A nanobody against a PaaI family thioesterase

The surface this nanobody covers is a stretch of beta strands and adjoining loops on a PaaI family thioesterase from Evtepia sp. The structures here are computed models, so read every effect on binding as a prediction drawn from them.

The target sequence, which may be one domain of the protein: MNDNEMMRRVAAGIQNQSFGKLLGLQVEEAEEGRVVISCQKRDDLLQQTGLLHGGVTGALCEAAAGYAGLTVLPEGSSVIGVEYKINFLRAITTDKAYAVAKVIKRGKQLLVMDVEAFNEGSDKVAAKMIFTGTPTQG

The starting nanobody: QVQLQESGGGLVQPGGSLRLSCIASGRTSSIKRMGWFRQVPGKERTFVSGIFLSNGRTYYVNSVKGRFTISRDRAKNTVYLQMNSLKPEDTAVYYCAARERFPQYPYWGQGTQVTVSS

In silico complex, binder last:
């Protein structure tokens, strides 16, 4: 499957999920084992001091992890989250936030993804997540 | 490698317009995104606008939405930034940048000065 085809598959997955649409998630890059998903800041996604709410950063990273898992599974598969841990390292201050998710373990029973969030235009990690999920047949 | 050359900067009165150009040359086939950053002396470069070369999708920082428009001419390997309704706070050195893969921008132009006098 080429990168353009993977992009369309991930984009379609986002459009079929109400929560992804609610957050305004967009696929930026997609390839086997790696996706980049973005979220545009809006006033209703901010915490009380005007920074992007940490829950939104978490949702962005979790979505990116799930779609990265889909890129290494057969069509029709799903990824069910088992657990994740997120550390917030820097504030998200730019108008657009990004999450890069990579599959680091492709087990029959478990997938593990490494996820990093970034401010637009920066290569400094703003949040780090390790996500564990389990593949299911669709 | 990829070389980027900006042009179009200058001195303009508040409310005026400028159009910046960035010509890309060299091994440009791997470039997926181009964009504009700006830098005020003593501060870090900050994102202004970007464009995806595959589908033309554009992005803007909120402070320039409605005033700046990024566009491209594929035939000339050129990206433009049309800057309208310029304000003194838009005064900066503007840099063109290009990226093959998120998150780094490894390719940068030399910068072009934009000065909005008040």
């Amino acid at each position: 499957m080429n990168d353009n085809e993977m992009m369309r598959r991930v984009a379609a997955g986002i459009q079929n999920q109400s929560f992804g649409k609610l957050l305004g998630l967009q696929v930026e890059e997609a390839e086997e084992g790696r996706v980049v998903i973005s979220c545009q800041k809006r006033d209703d996604l901010l915490q009380q001091t005007g920074l992007l709410h940490g829950g939104v950063t978490g949702a962005l990273c979790e979505a990116a992890a799930g779609y990265a898992g889909l890129t290494v599974l057969p069509e029709g598969s799903s990824v069910i989250g088992v657990e994740y841990k997120i550390n917030f390292l820097r504030a998200i201050t730019t108008d657009k936030a990004y999450a890069v998710a990579k599959v680091i373990k492709r087990g029959k029973q478990l997938l593990v993804m490494d996820v990093e969030a970034f401010n637009e235009g920066s290569d400094k990690v703003a949040a780090k997540m390790i996500f564990t999920g389990t593949p299911t047949q669709g | 490698q990829v070389q980027l050359q900006e042009s179009g900067g200058g001195l303009v009165q508040p409310g005026g317009s400028l159009r910046l150009s960035c010509i890309a040359s060299g091994r440009t086939s791997s470039i997926k995104r181009m964009g504009w950053f700006r830098q005020v002396p003593g501060k870090e470069r900050t994102f202004v606008s970007g464009i995806f070369l595959s589908n033309g999708r554009t992005y803007y920082v909120n402070s320039v939405k409605g005033r700046f428009t990024i566009s491209r001419d594929r035939a000339k390997n050129t990206v433009y930034l049309q800057m309208n309704s310029l304000k003194p706070e838009d005064t900066a050195v503007y840099y063109c940048a290009a990226r093959e893969r998120f998150p780094q921008y490894p390719y940068w132009g030399q910068g072009t000065q934009v000065t909005v006098s008040s």

Numbering runs sequentially along each chain, not by an antibody scheme. The target presents acidic Glu28, Glu29 and Glu31 beside Arg34 and a hydrophobic patch of Val36, Tyr98, Val100 and Phe118. The binder's CDR3 lies over that patch, its CDR2 faces Glu28 and Lys96, and its framework meets the target's loop residues Asp95, Glu120 and Gly121. Each step mutates the best design so far, the incumbent, and is compared with it.

We begin with Phe102Ile in CDR3. The phenylalanine rests on the hydrophobic patch and makes backbone hydrogen bonds with the target's Glu29 and Arg34. Set against the starting design, the variant is a stronger predicted binder and becomes the incumbent. Isoleucine keeps those bonds and the contacts with Val36 and Tyr98, trading Val100 and Phe118 for Glu28 and Glu29. Elsewhere, binder Arg57 gains a hydrogen bond to target Gln26 and binder Arg99 a salt bridge to target Glu120, so the benefit may come from a slight resettling of the interface.

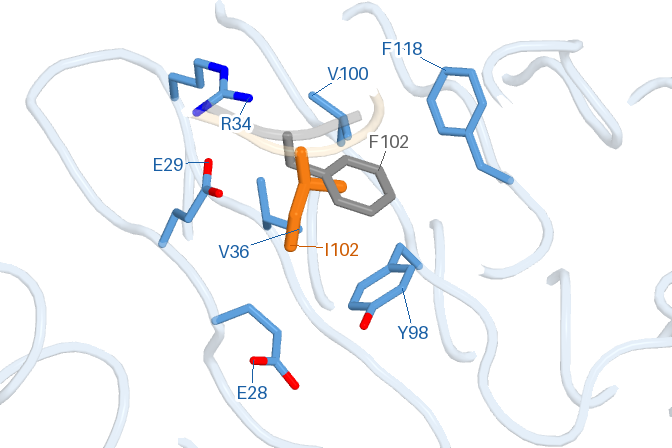
Phe102Ile near target Val36, Tyr98, Val100 and Phe118, with the old side chain gray, the new one orange and target residues blue. Only one of the repeated predictions is pictured each time, with dashes for its possible hydrogen bonds; the text goes by what most predictions agree on, which may be fewer bonds.

Tyr59Gly changes a CDR2 residue that now leans on the target's Lys96. The calculation flags a large possible loss of affinity, and the incumbent stays. No reliable pose emerges. Glycine removes the side chain and loosens the backbone, either of which could undermine this edge of the interface.

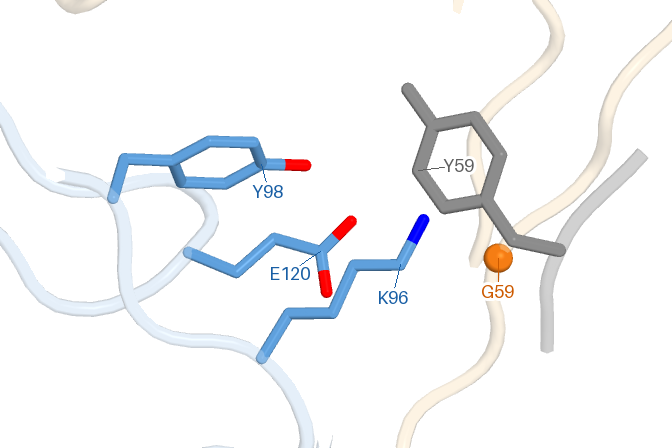
Tyr59Gly beside target Lys96, Tyr98 and Glu120.

Next comes Arg33Asn/Phe52Tyr/Ile102Arg. In CDR1, Arg33 forms salt bridges with the target's Glu28 and Glu29; binder Phe52 grazes Glu28, and Ile102 sits on the hydrophobic patch. Our calculations indicate that the combination strongly disfavors complex formation, with no convincing placement of the binder. A charge driven into the patch is a plausible cause, but the three mutations cannot be judged separately here.

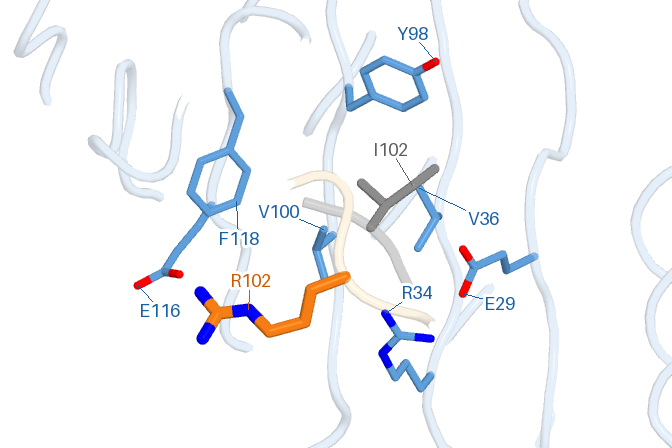
Ile102Arg among target Arg34, Val36, Tyr98, Val100 and Phe118.

Consider Met34Val, at a CDR1 position with no lasting target contact. Predicted affinity is neither appreciably raised nor lowered, and the mutation is not kept. Valine also stays clear of the target, and is probably an adequate hydrophobic substitute within the nanobody.

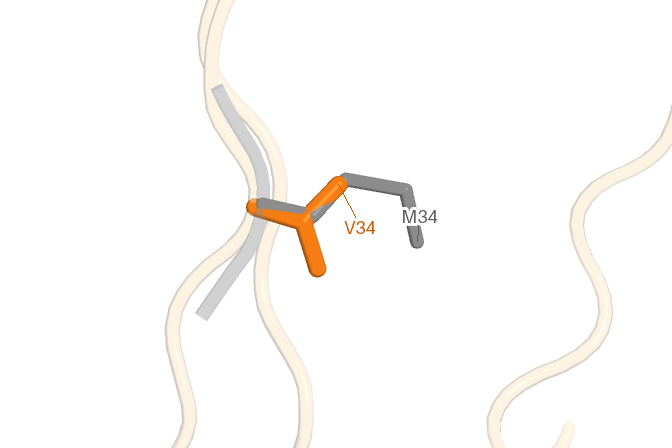
Met34Val, with no target residue close enough to be drawn.

The binder is now changed by Arg57Leu/Tyr59Lys/Gln104Asn. Arg57 hydrogen bonds to the target's Gln26 and pairs with Glu28, although it lies near the like charge of Lys96. Tyr59 rests against that lysine, and Gln104 brushes target Asp123. What follows in the model is severe impairment of binding. The pose becomes uncertain, perhaps because CDR2 loses its polar links and its aromatic packing together.

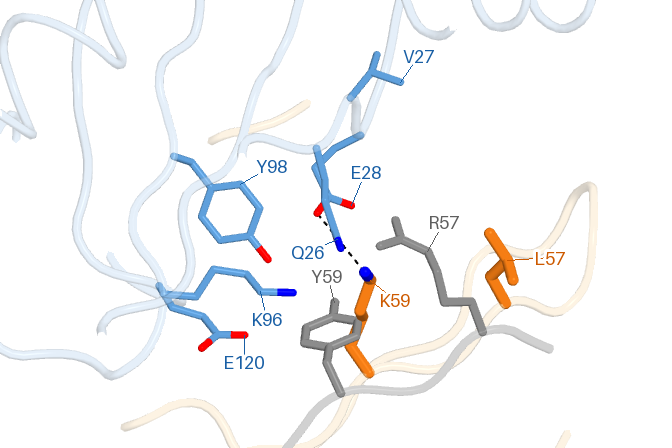
Arg57Leu and Tyr59Lys near target Gln26, Glu28 and Lys96.

Tyr59Asn/Glu100Leu/Pro103Arg replaces the tyrosine against target Lys96, a CDR3 glutamate that just reaches target Glu29, and a proline lying on target Phe118 and Asp123. The expected effect on affinity is strongly detrimental, and no dependable complex forms in the model. Losing the proline could release the loop's shape, though either accompanying mutation might do as much harm.

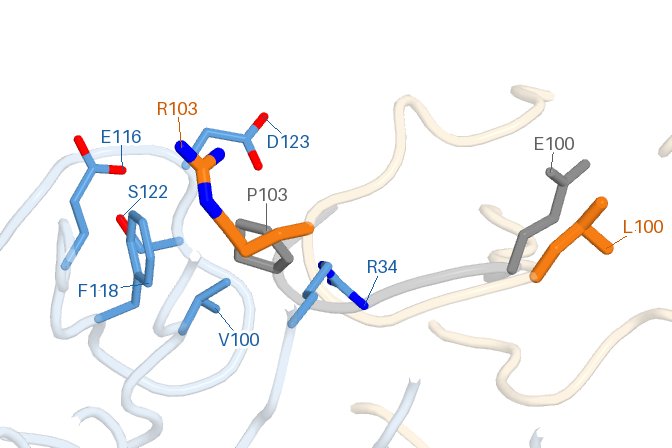
Pro103Arg and Glu100Leu, with target Arg34, Phe118 and Asp123.

Tyr105Gly removes a CDR3 ring that makes only glancing contact with the target's Glu120. Against the incumbent, this variant is predicted to be a far weaker binder, and it has no settled pose. So slight a contact does not explain the result. The tyrosine may instead support CDR3 from within the nanobody.

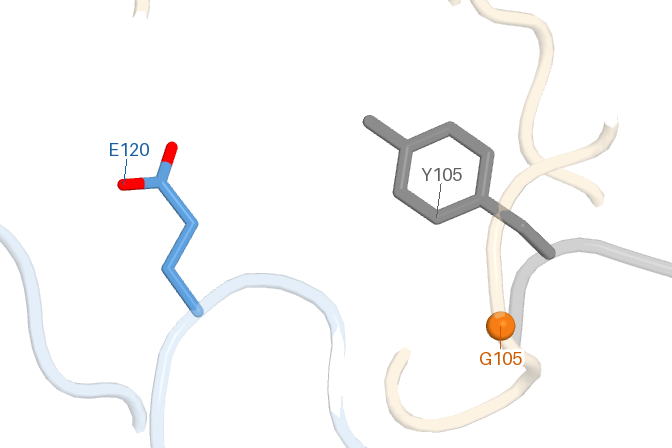
Tyr105Gly near target Glu120.

In Phe52Lys/Arg57Asp/Ile102Asn, the outgoing residues are the phenylalanine skimming target Glu28, the arginine bound to Gln26 and Glu28, and the isoleucine on Val36 and Tyr98. The prediction flags a major possible loss of affinity. The binder cannot be placed with confidence. Aspartate could repel Glu28 and asparagine is a poor match for a hydrophobic surface, but neither is tested alone.

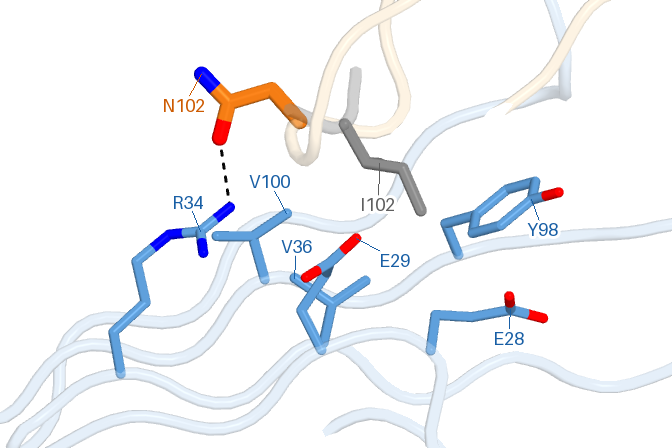
Ile102Asn among target Glu28, Glu29, Val36 and Tyr98.

Glu100Pro alters only the binder glutamate at the fringe of target Glu29. By our calculations it heavily disfavors complex formation. Proline keeps the same marginal contact, so the contacts offer no explanation. Its ring restricts the backbone and removes an amide hydrogen, which might distort the approach to residues 101 to 103.

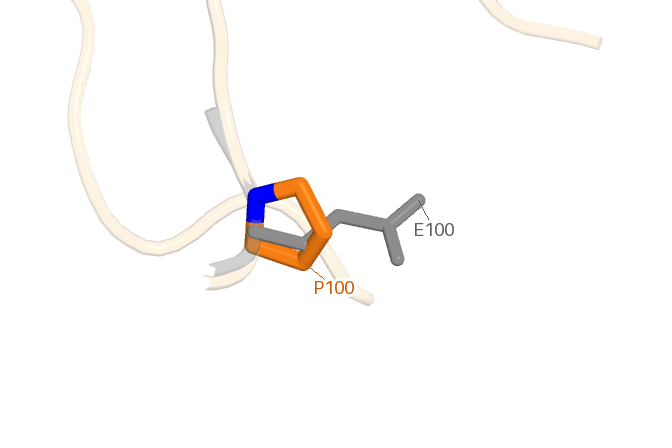
Glu100Pro, with no target residue near enough to be shown.

Now take Phe52Ile/Ile102Gln/Pro103Lys. Phe52 lies lightly against target Glu28, while Ile102 and Pro103 cover target Val36, Tyr98 and Phe118 between them. Modeled affinity is sharply lowered, and the incumbent again stands. There is no trustworthy pose. Two polar side chains at the tip of CDR3 would probably pay to shed their water against the patch, although position 52 may contribute too.

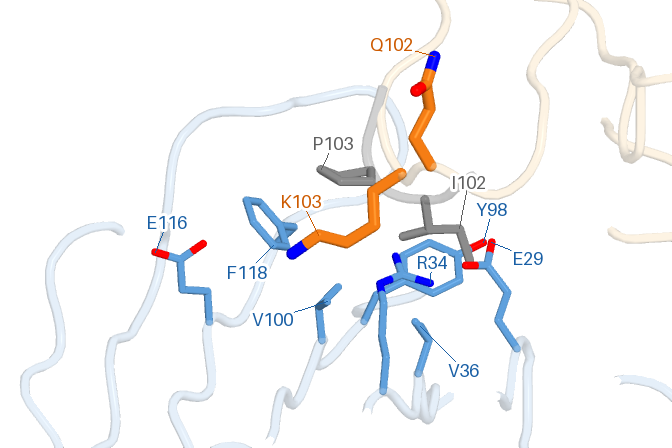
Ile102Gln and Pro103Lys, with the variant laid onto the earlier design's pose, near target Val36, Tyr98, Val100 and Phe118.

Arg99Ser changes the CDR3 arginine that forms a salt bridge with target Glu120. What follows for predicted binding is essentially no net effect, so the arginine stays. Serine makes no steady contact, but binder Arg33 leaves Glu28 and Glu29 and takes up Glu120. These charge pairings appear to be fairly interchangeable.

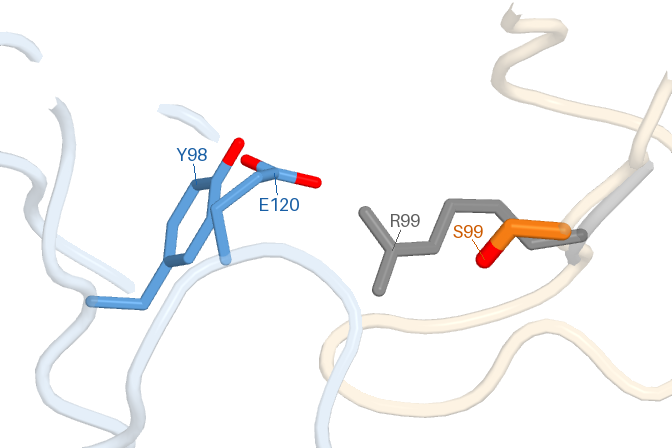
Arg99Ser near target Tyr98 and Glu120.

Phe52Tyr, this time alone, adds a hydroxyl to the CDR2 ring that skims target Glu28. The computed effect on affinity is beneficial, and this becomes the incumbent, carrying Ile102 with it. The tyrosine packs against Glu28 and hydrogen bonds to both Glu28 and Lys96, while binder Tyr59 gains a hydrogen bond to target Glu120. A hydroxyl that can both donate and accept seems well suited to this mixture of charges. Its earlier appearance in a triple mutant concealed that.

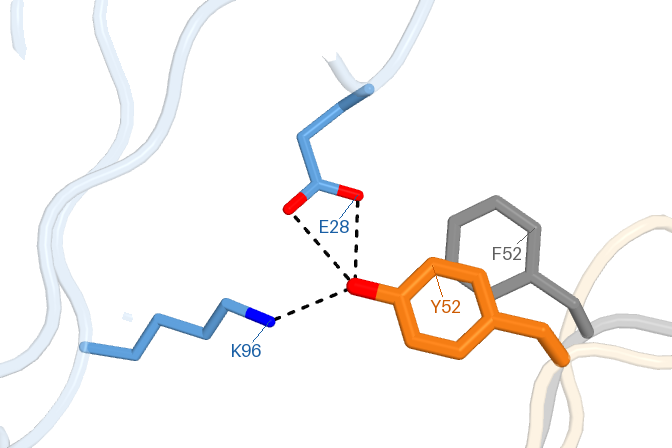
Phe52Tyr beside target Glu28 and Lys96.

With Arg101Lys we come to a CDR3 arginine that pairs with the target's Glu31 and lies against Arg34 despite their like charges. The variant is predicted to bind about as well as the incumbent and is not adopted. Lysine retains the salt bridge, though its packing on Arg34 is gone, as is that of binder Asn62 on target Asp95. Keeping the positive charge is probably what counts.

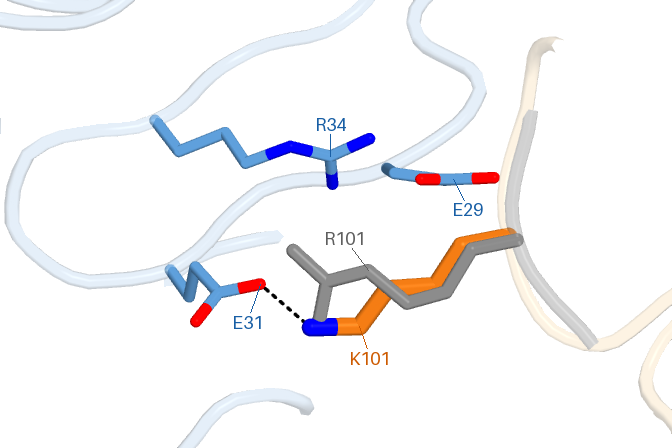
Arg101Lys near target Glu29, Glu31 and Arg34.

The next step is Arg33Phe/Tyr59Arg/Ile102Phe. In the incumbent, Arg33 pairs with target Glu28 and hydrogen bonds to Tyr98, close to the positive Lys96. Tyr59 touches Lys96 and Glu120, and Ile102 contacts Glu28, Glu29, Val36 and Tyr98. The calculation flags a possible gain in affinity, and the variant takes over as incumbent.

The pose shifts. Phe33 has no steady target contact, Arg59 supplies the salt bridge to Glu28 while itself lying near Lys96, and Phe102 again spans the patch out to Val100 and Phe118. Binder Tyr52 leaves Lys96 to lie on Glu29, and both it and Arg57 hydrogen bond to the backbone of Glu28; binder Arg99 lets go of Glu120. Fuller hydrophobic coverage and rearranged polar contacts may work together, but no single mutation can take the credit. Since isoleucine was favored earlier, the better residue at 102 may depend on its surroundings.

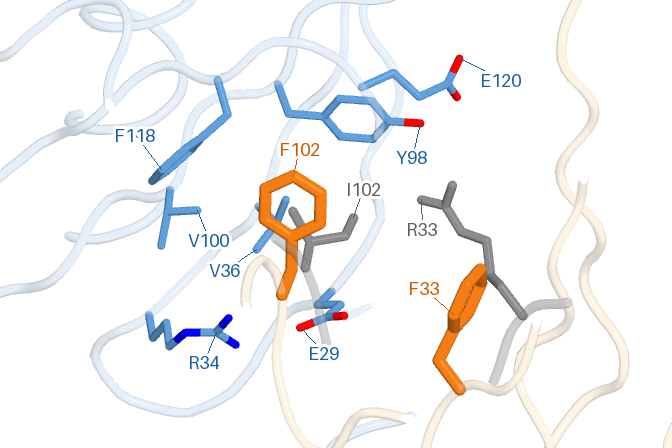
Ile102Phe and Arg33Phe, with target Val36, Tyr98, Val100, Phe118 and Glu120.

Tyr52Ala/Arg57Gly/Arg101Asn replaces both CDR2 residues bonded to the backbone of target Glu28, along with the partner of Glu31. Our calculations indicate that this disfavors complex formation, and it is set aside. Ala52 and Gly57 lose steady contact, Asn101 only brushes target Glu29 and Arg34, and binder Arg59 moves from Glu28 to Glu120. The likely cost is a weaker hold along the acidic strand.

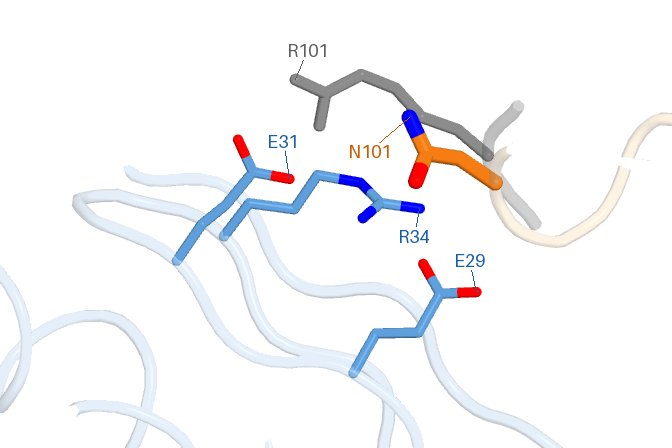
Arg101Asn near target Glu29, Glu31 and Arg34.

Consider Arg59Tyr/Arg101Gly/Gln104Leu, which changes the arginines paired with target Glu28 and Glu31 and the glutamine at the edge of Asp123. Predicted affinity is greatly lowered, and the incumbent holds. Tyr59 hydrogen bonds to and rests on Glu28, Leu104 packs against Asp123, and Gly101 scarcely reaches Glu29 and Arg34. The lost salt bridges may be responsible, as may the flexibility glycine brings to CDR3.

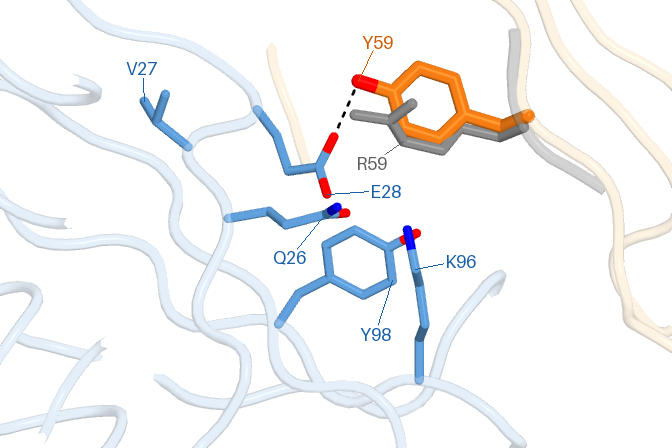
Arg59Tyr near target Glu28, Lys96 and Tyr98.

The binder is changed again by Arg101Lys, now in the shifted pose, where the arginine still pairs with target Glu31 and rests on Arg34. The model gives no appreciable net effect on binding, so arginine is retained. Lysine preserves both contacts, supporting the idea that either long, positive side chain serves here.

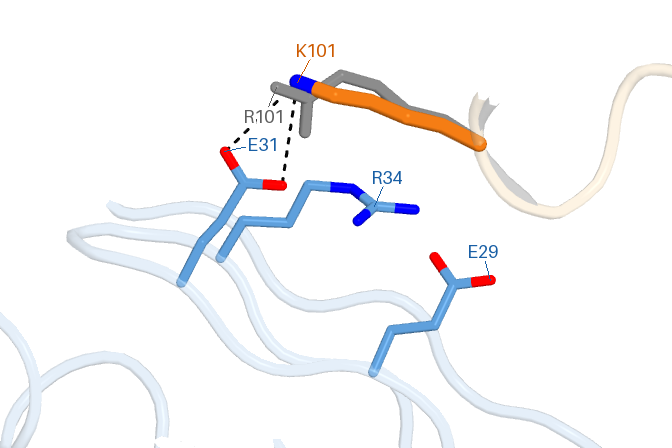
Arg101Lys with target Glu29, Glu31 and Arg34.

The best design overall carries Arg33Phe/Phe52Tyr/Tyr59Arg, with position 102 back at its original phenylalanine. It is predicted to bind far better than the start, and its interface is modeled with confidence.

Its sequence: QVQLQESGGGLVQPGGSLRLSCIASGRTSSIKFMGWFRQVPGKERTFVSGIYLSNGRTRYVNSVKGRFTISRDRAKNTVYLQMNSLKPEDTAVYYCAARERFPQYPYWGQGTQVTVSS

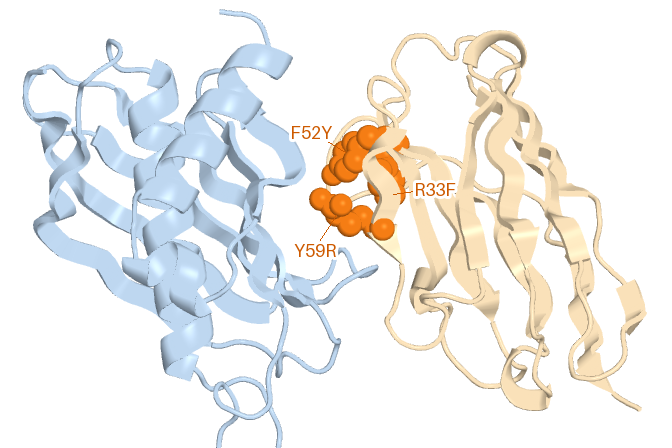
The whole final complex, with the target pale blue, the binder pale orange and the side chains that differ from the start as orange spheres.

What the predictions favor against this target is a hydrophobic CDR3 tip flanked by positive charges and hydrogen bond donors. Binder position 102 suits phenylalanine or isoleucine over the patch around target Val36 and Tyr98, with backbone hydrogen bonds to Glu29 and Arg34 and with Pro103 beside it on Phe118. Position 101 takes arginine or lysine opposite Glu31. In CDR2, tyrosine at 52 is favored for hydrogen bonding to the acidic strand, and in the best design Arg57 and Arg59 also engage target Glu28. Binder framework residues Phe37, Phe47 and Asn62 complete the footprint on the target's loops, though they were never varied.

The predictions argue against glycine at binder positions 59 and 105 and proline at 100, even though the last two positions hardly touch the target. Polar or charged residues at 102 and 103, and loss of the positive charge at 57 or 101, also look unfavorable, but that evidence comes only from combined mutations. Valine at 34 and serine at 99 appear tolerated in the background where they were tried.